# Minibinder variants against a DUF1456 domain-containing protein

The starting design is a 92-residue helical minibinder that rests its fourth helix against the target, a DUF1456 domain-containing protein, with helices 1, 3 and 5 adding contacts around it.

Target sequence: MTMINNDILRRLRFVFDFSNAKMIKIFAKVGREVSTEEMINLLRKEEEEGYKACNDTTLCQFLDGLIIEKRGLREGAEIPKPVSKLNNNLIFKKLRVALEMREEDIVATLALAEVQMSKSELSALFRNPDHKNFKACGDQILRNFIRGLSLKYRGV

Starting design: MKKLKYSKKDAEYVFDQFNKFKKESKKKGIKYKNNLDILKDYKKKLPKKYHKLLDHFTKFIKETGDEDNLYLGMYEFLVFFGSEDLKEILKQ

Binder helix 4 runs from target Ile67 and Ile68 across Lys93 and Val97 to Arg102. Helix 1 meets the target loop from Arg74 to Glu78, helix 3 reaches Arg127 and Asn128, and helix 5 lies by Glu103. The structures here are computed rather than measured, so every effect on binding is a prediction. Each step makes one binder mutation in the reference, the best design so far, and only gains are carried forward.

Step 1. Leu78 to Phe enlarges a helix 4 residue that only grazes target Arg71. Predicted binding is about the same. The ring makes no more of that contact than leucine does, suggesting that extra bulk has little to offer here.

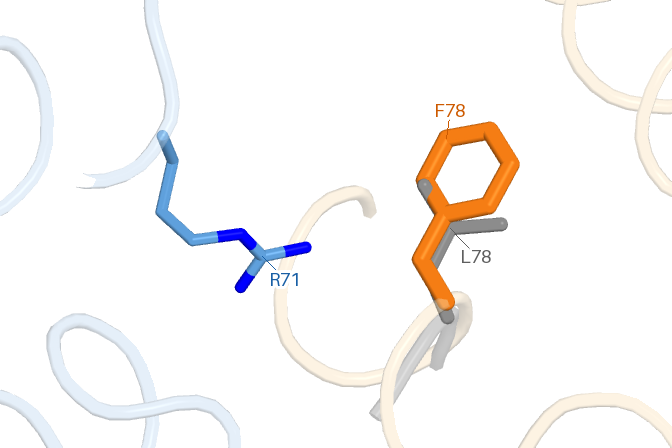
Leu78 to Phe beside target Arg71, with the old side chain gray, the new one orange and target residues blue. Only one of the repeated predictions is pictured each time, with dashes for its possible hydrogen bonds; a bond that most other predictions lack is treated as absent in the text.

Step 2. Tyr75 to Phe removes the hydroxyl from a helix 4 residue that lies against target Ile67, Arg71, Arg74 and Val97 and hydrogen-bonds to the Gly72 backbone. The prediction hardly moves. Phenylalanine gives up the hydrogen bond and the Arg74 contact, so neither appears essential.

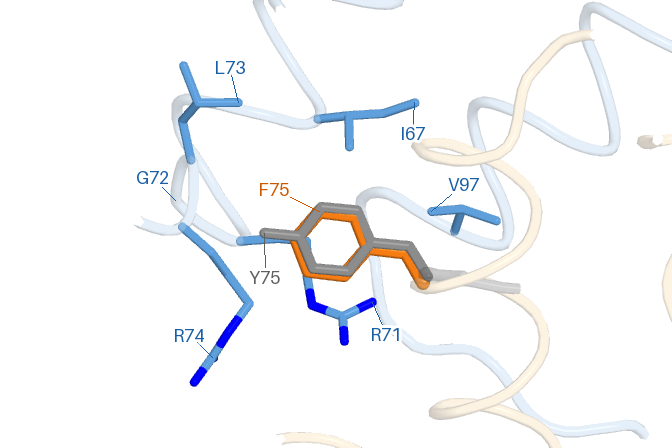
Tyr75 to Phe among target Ile67, Arg71, Gly72, Arg74 and Val97.

Step 3. Tyr71 to Arg replaces a helix 4 ring nestled among target Ile67, Ile68, Leu73 and Pro80. The result is a large predicted loss. The variant cannot be placed reliably, leaving its contacts unknown, but a charged side chain probably suits this nonpolar patch poorly.

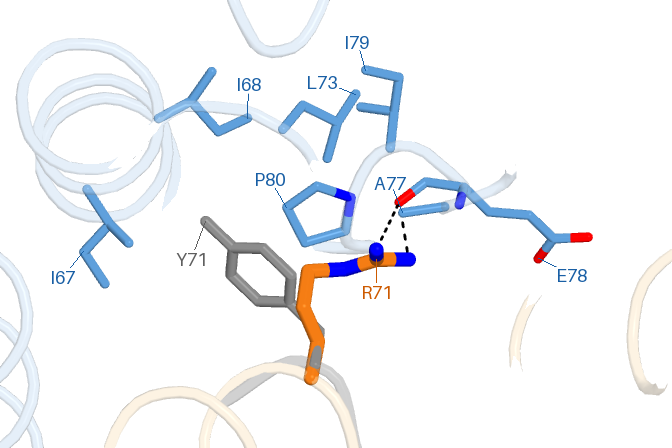
Tyr71 to Arg with target Ile67, Ile68, Leu73 and Pro80.

Step 4. Asp85 to Glu lengthens a helix 5 side chain that touches the similarly charged target Glu103. This is predicted to boost binding, and the variant becomes the reference. Glutamate remains near that charge, but adds a salt bridge to target Arg96 and a hydrogen bond to the Glu103 backbone. Its longer reach likely brings these polar partners within range.

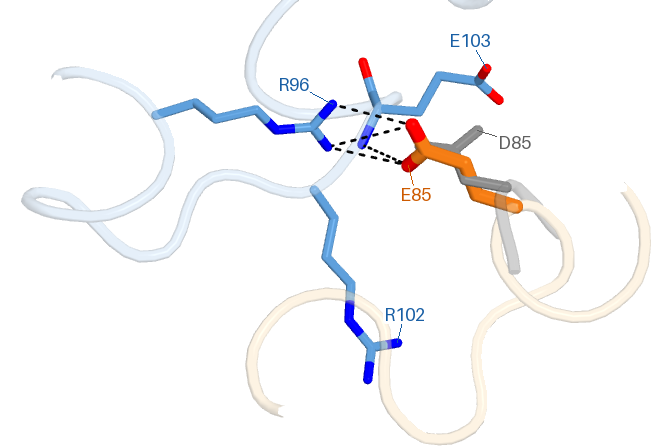
Asp85 to Glu near target Arg96, Arg102 and Glu103.

Step 5. Thr64 to Tyr puts a ring on helix 3, at a residue whose backbone hydrogen-bonds to target Lys93. A predicted loss follows. Tyrosine keeps that bond and touches target Phe126 and Arg127, but binder Lys62 loses its bond to target Asn128, and binder Lys22 and Asp66 lose their salt bridges. Accommodating the ring may disturb the wider fit.

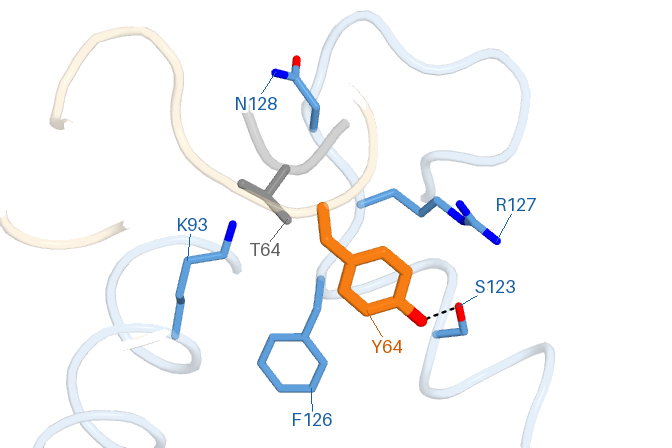
Thr64 to Tyr with target Lys93, Phe126, Arg127 and Asn128.

Step 6. Glu85 to Val removes the carboxylate that pairs with target Arg96 and bonds to the Glu103 backbone. The mutation is predicted to diminish binding. Valine touches target Glu103 and Phe126 but can hydrogen-bond only through its backbone, and nonpolar contact seems a poor substitute for a polar side chain here.

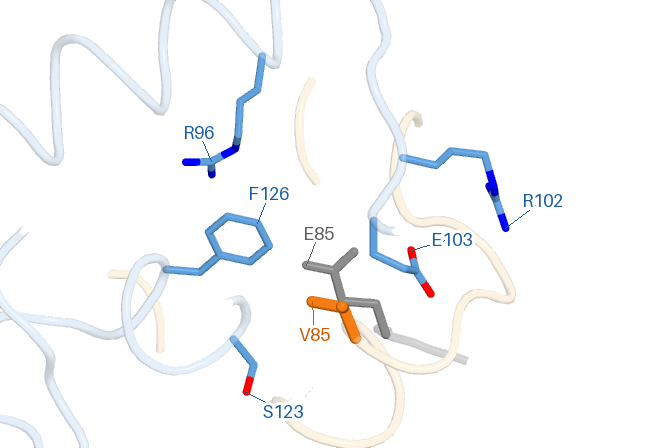
Glu85 to Val near target Arg96, Glu103 and Phe126.

Step 7. Val79 to Lys adds charge at a helix 4 position that rests on target Glu100 and bonds through its backbone to Arg102. The predicted loss is large. Lysine reaches target Glu100 and Met101 but comes close to the positive Arg96, while binder Tyr71, Leu72 and Glu76 each lose some packing. Repulsion may be unsettling the central helix.

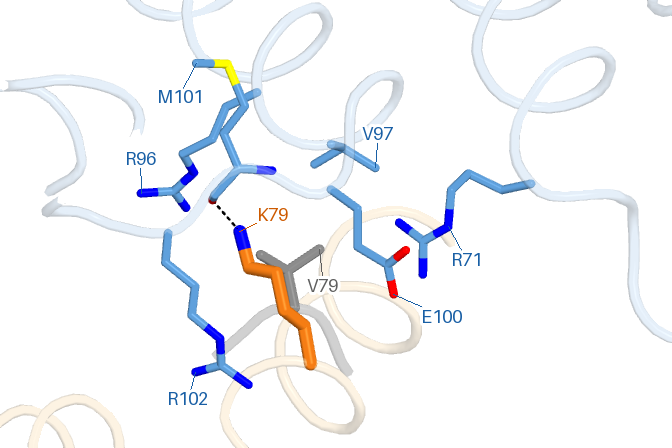
Val79 to Lys among target Arg96, Glu100, Met101 and Arg102.

Step 8. Val79 to Ile adds a carbon to the same residue beside target Glu100. No clear change in binding is predicted. Isoleucine keeps the backbone bond and also leans on target Val97 and Arg102, so the site seems to accept a slightly larger nonpolar group without rewarding it.

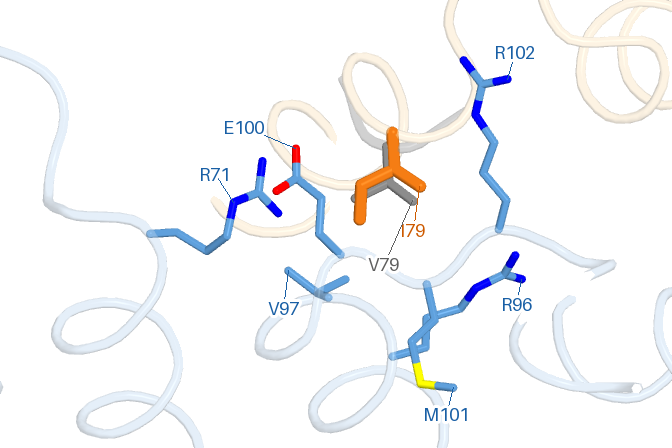
Val79 to Ile among target Val97, Glu100 and Arg102.

Step 9. Lys87 to Glu reverses the charge of a helix 5 residue with no lasting target contact. It brings a predicted gain and joins Glu85 in the reference. The glutamate makes no persistent contact either, so direct contacts do not explain the result. A more negative binder may better suit a target surface rich in arginine and lysine.

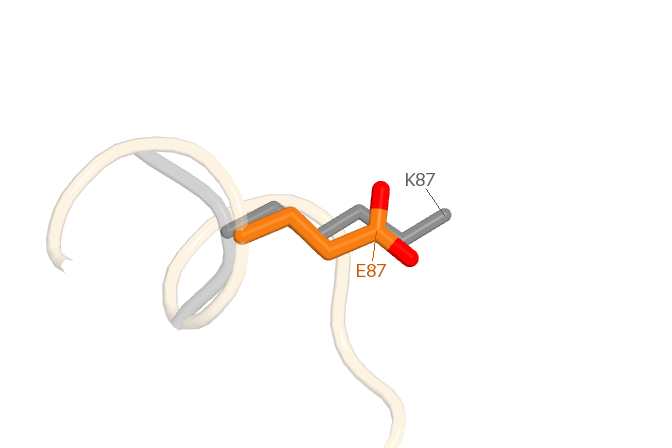
Lys87 to Glu, with no target residue near enough to show.

Step 10. Tyr75 to Glu exchanges the ring lying against target Ile67, Arg71, Arg74 and Val97 for an acid. The exchange is predicted to boost binding and is kept. Binder Glu75 concentrates on target Arg71, with a salt bridge and a backbone hydrogen bond, while binder Tyr71 now bonds to the target Gly72 backbone. Since tyrosine and phenylalanine fare alike, charge pairing probably offers more here than a ring.

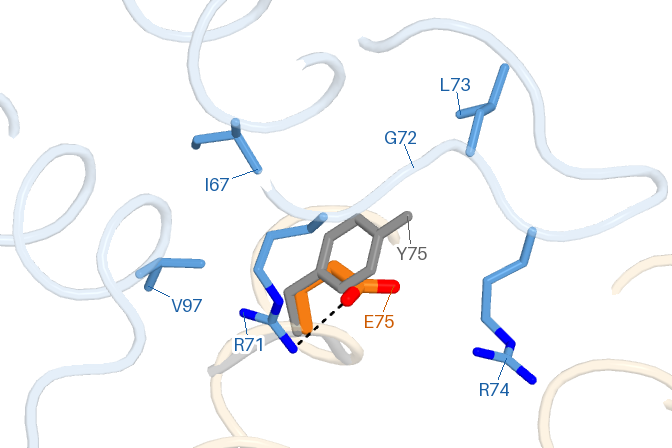
Tyr75 to Glu with target Ile67, Arg71, Gly72 and Arg74.

Step 11. Phe80 to Leu trims a helix 4 residue that lies against target Arg96. The outcome is a predicted gain, and Leu80 enters the reference. Leucine contacts target Arg102 instead, and binder Glu75 loses its backbone bond to target Arg71. The smaller side chain may fit more easily, though the contacts give no clear reason.

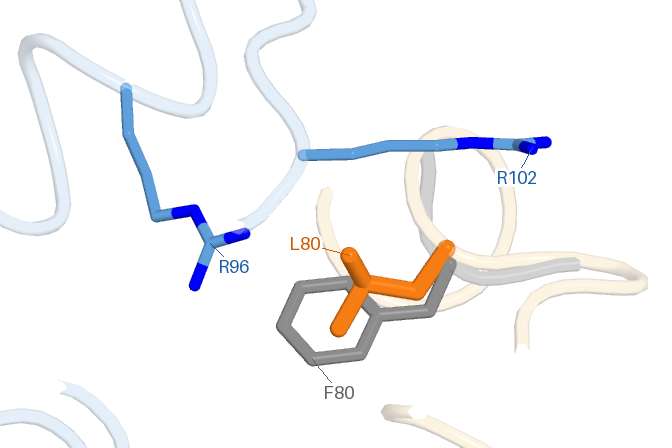
Phe80 to Leu beside target Arg96 and Arg102.

Step 12. Glu85 to Asn neutralizes the residue that pairs with target Arg96 and sits against Glu103. Predicted binding holds about level. Asparagine loses the salt bridge but hydrogen-bonds to target Glu103 and no longer repels it. These effects may cancel, which suggests that the bridge is only one way to satisfy this position.

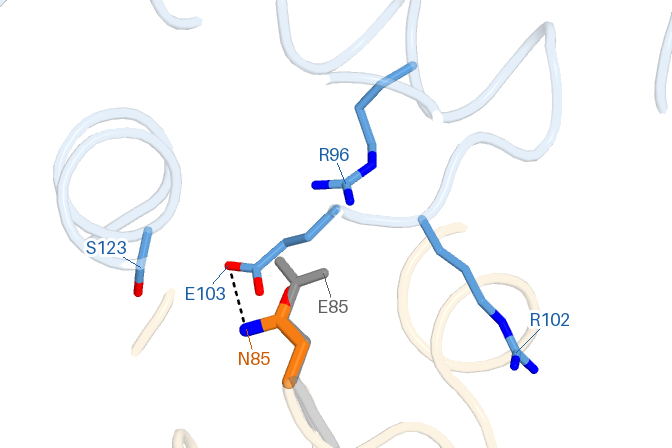
Glu85 to Asn near target Arg96 and Glu103.

Step 13. Glu63 to Asp shortens a helix 3 acid that pairs with target Arg127, hydrogen-bonds to His131 and bonds backbone to backbone with Asn128. The predicted effect is neutral. Aspartate keeps the Arg127 and Asn128 links and drops the one to His131, which therefore looks dispensable.

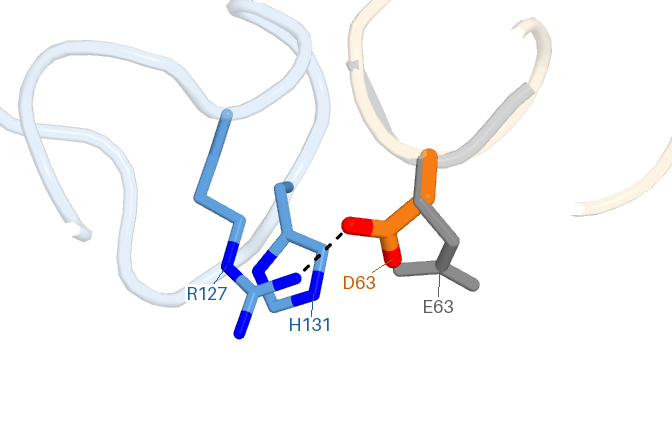
Glu63 to Asp beside target Arg127 and His131.

Step 14. Leu72 to Ala cuts back a helix 4 side chain seated on target Lys93, Lys94 and Val97. This is predicted to diminish binding. Alanine has no consistent contact with the target, probably because it is too short to cover the valine and the nonpolar stems of the lysines.

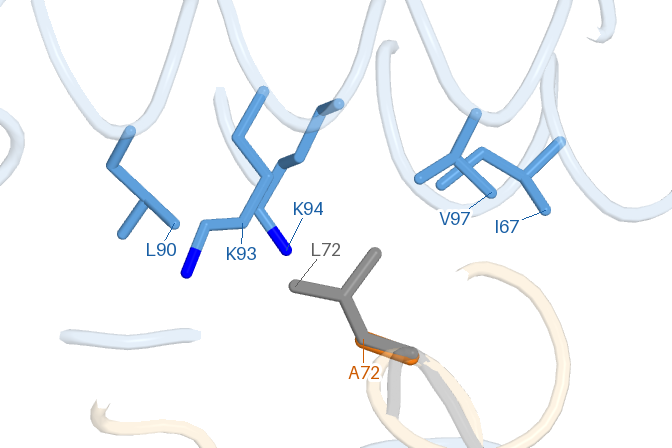
Leu72 to Ala with target Lys93, Lys94 and Val97.

Step 15. Asn19 to Tyr enlarges a helix 1 residue touching target Gly76 and Ala77. Binding is predicted to stay much as it is. The ring also reaches target Arg74, as does binder Glu75, but further contact with this loop appears to add little.

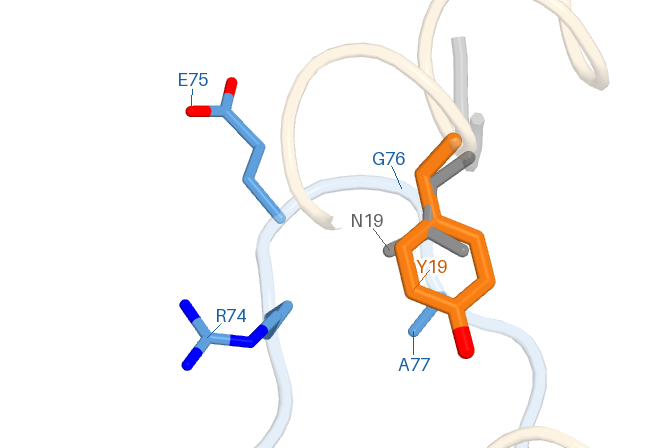
Asn19 to Tyr alongside target Arg74, Gly76 and Ala77.

Step 16. Phe81 to Met alters a loop residue whose backbone hydrogen-bonds to target Arg102. Neither a gain nor a loss is predicted. Methionine keeps the bond, and the side chain likely matters little to a contact made by the main chain.

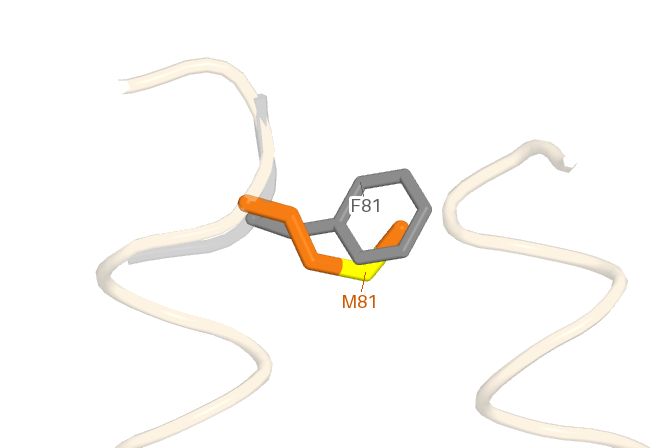
Phe81 to Met, shown without target residues.

The best design overall is the reference from step 11, combining Asp85 to Glu, Lys87 to Glu, Tyr75 to Glu and Phe80 to Leu. It shows a large predicted gain over the start, and its interface is modeled with confidence.

Final design: MKKLKYSKKDAEYVFDQFNKFKKESKKKGIKYKNNLDILKDYKKKLPKKYHKLLDHFTKFIKETGDEDNLYLGMEEFLVLFGSEELEEILKQ

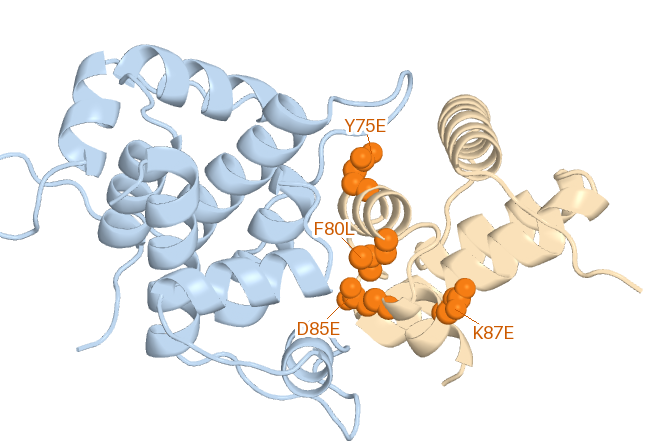
The final complex, with the target pale blue, the binder pale orange and side chains that differ from the start as orange spheres.

Against this target, the predictions favor a binder whose helix 4 combines nonpolar packing with well-placed acids. They favor tyrosine at binder position 71 on the patch around target Ile67 and Pro80, leucine at 72 against target Val97, valine or isoleucine at 79, and leucine over phenylalanine at 80. Glutamate is preferred at 75, facing target Arg71, and at 87, away from direct contact. Position 85 does best with a polar side chain that finds a partner, either glutamate or asparagine.

The predictions argue against positive charge at binder positions 71 and 79, a bulky ring at 64, a cut to alanine at 72 and valine at 85. They are largely indifferent to the mutations tried at 19, 63, 78 and 81.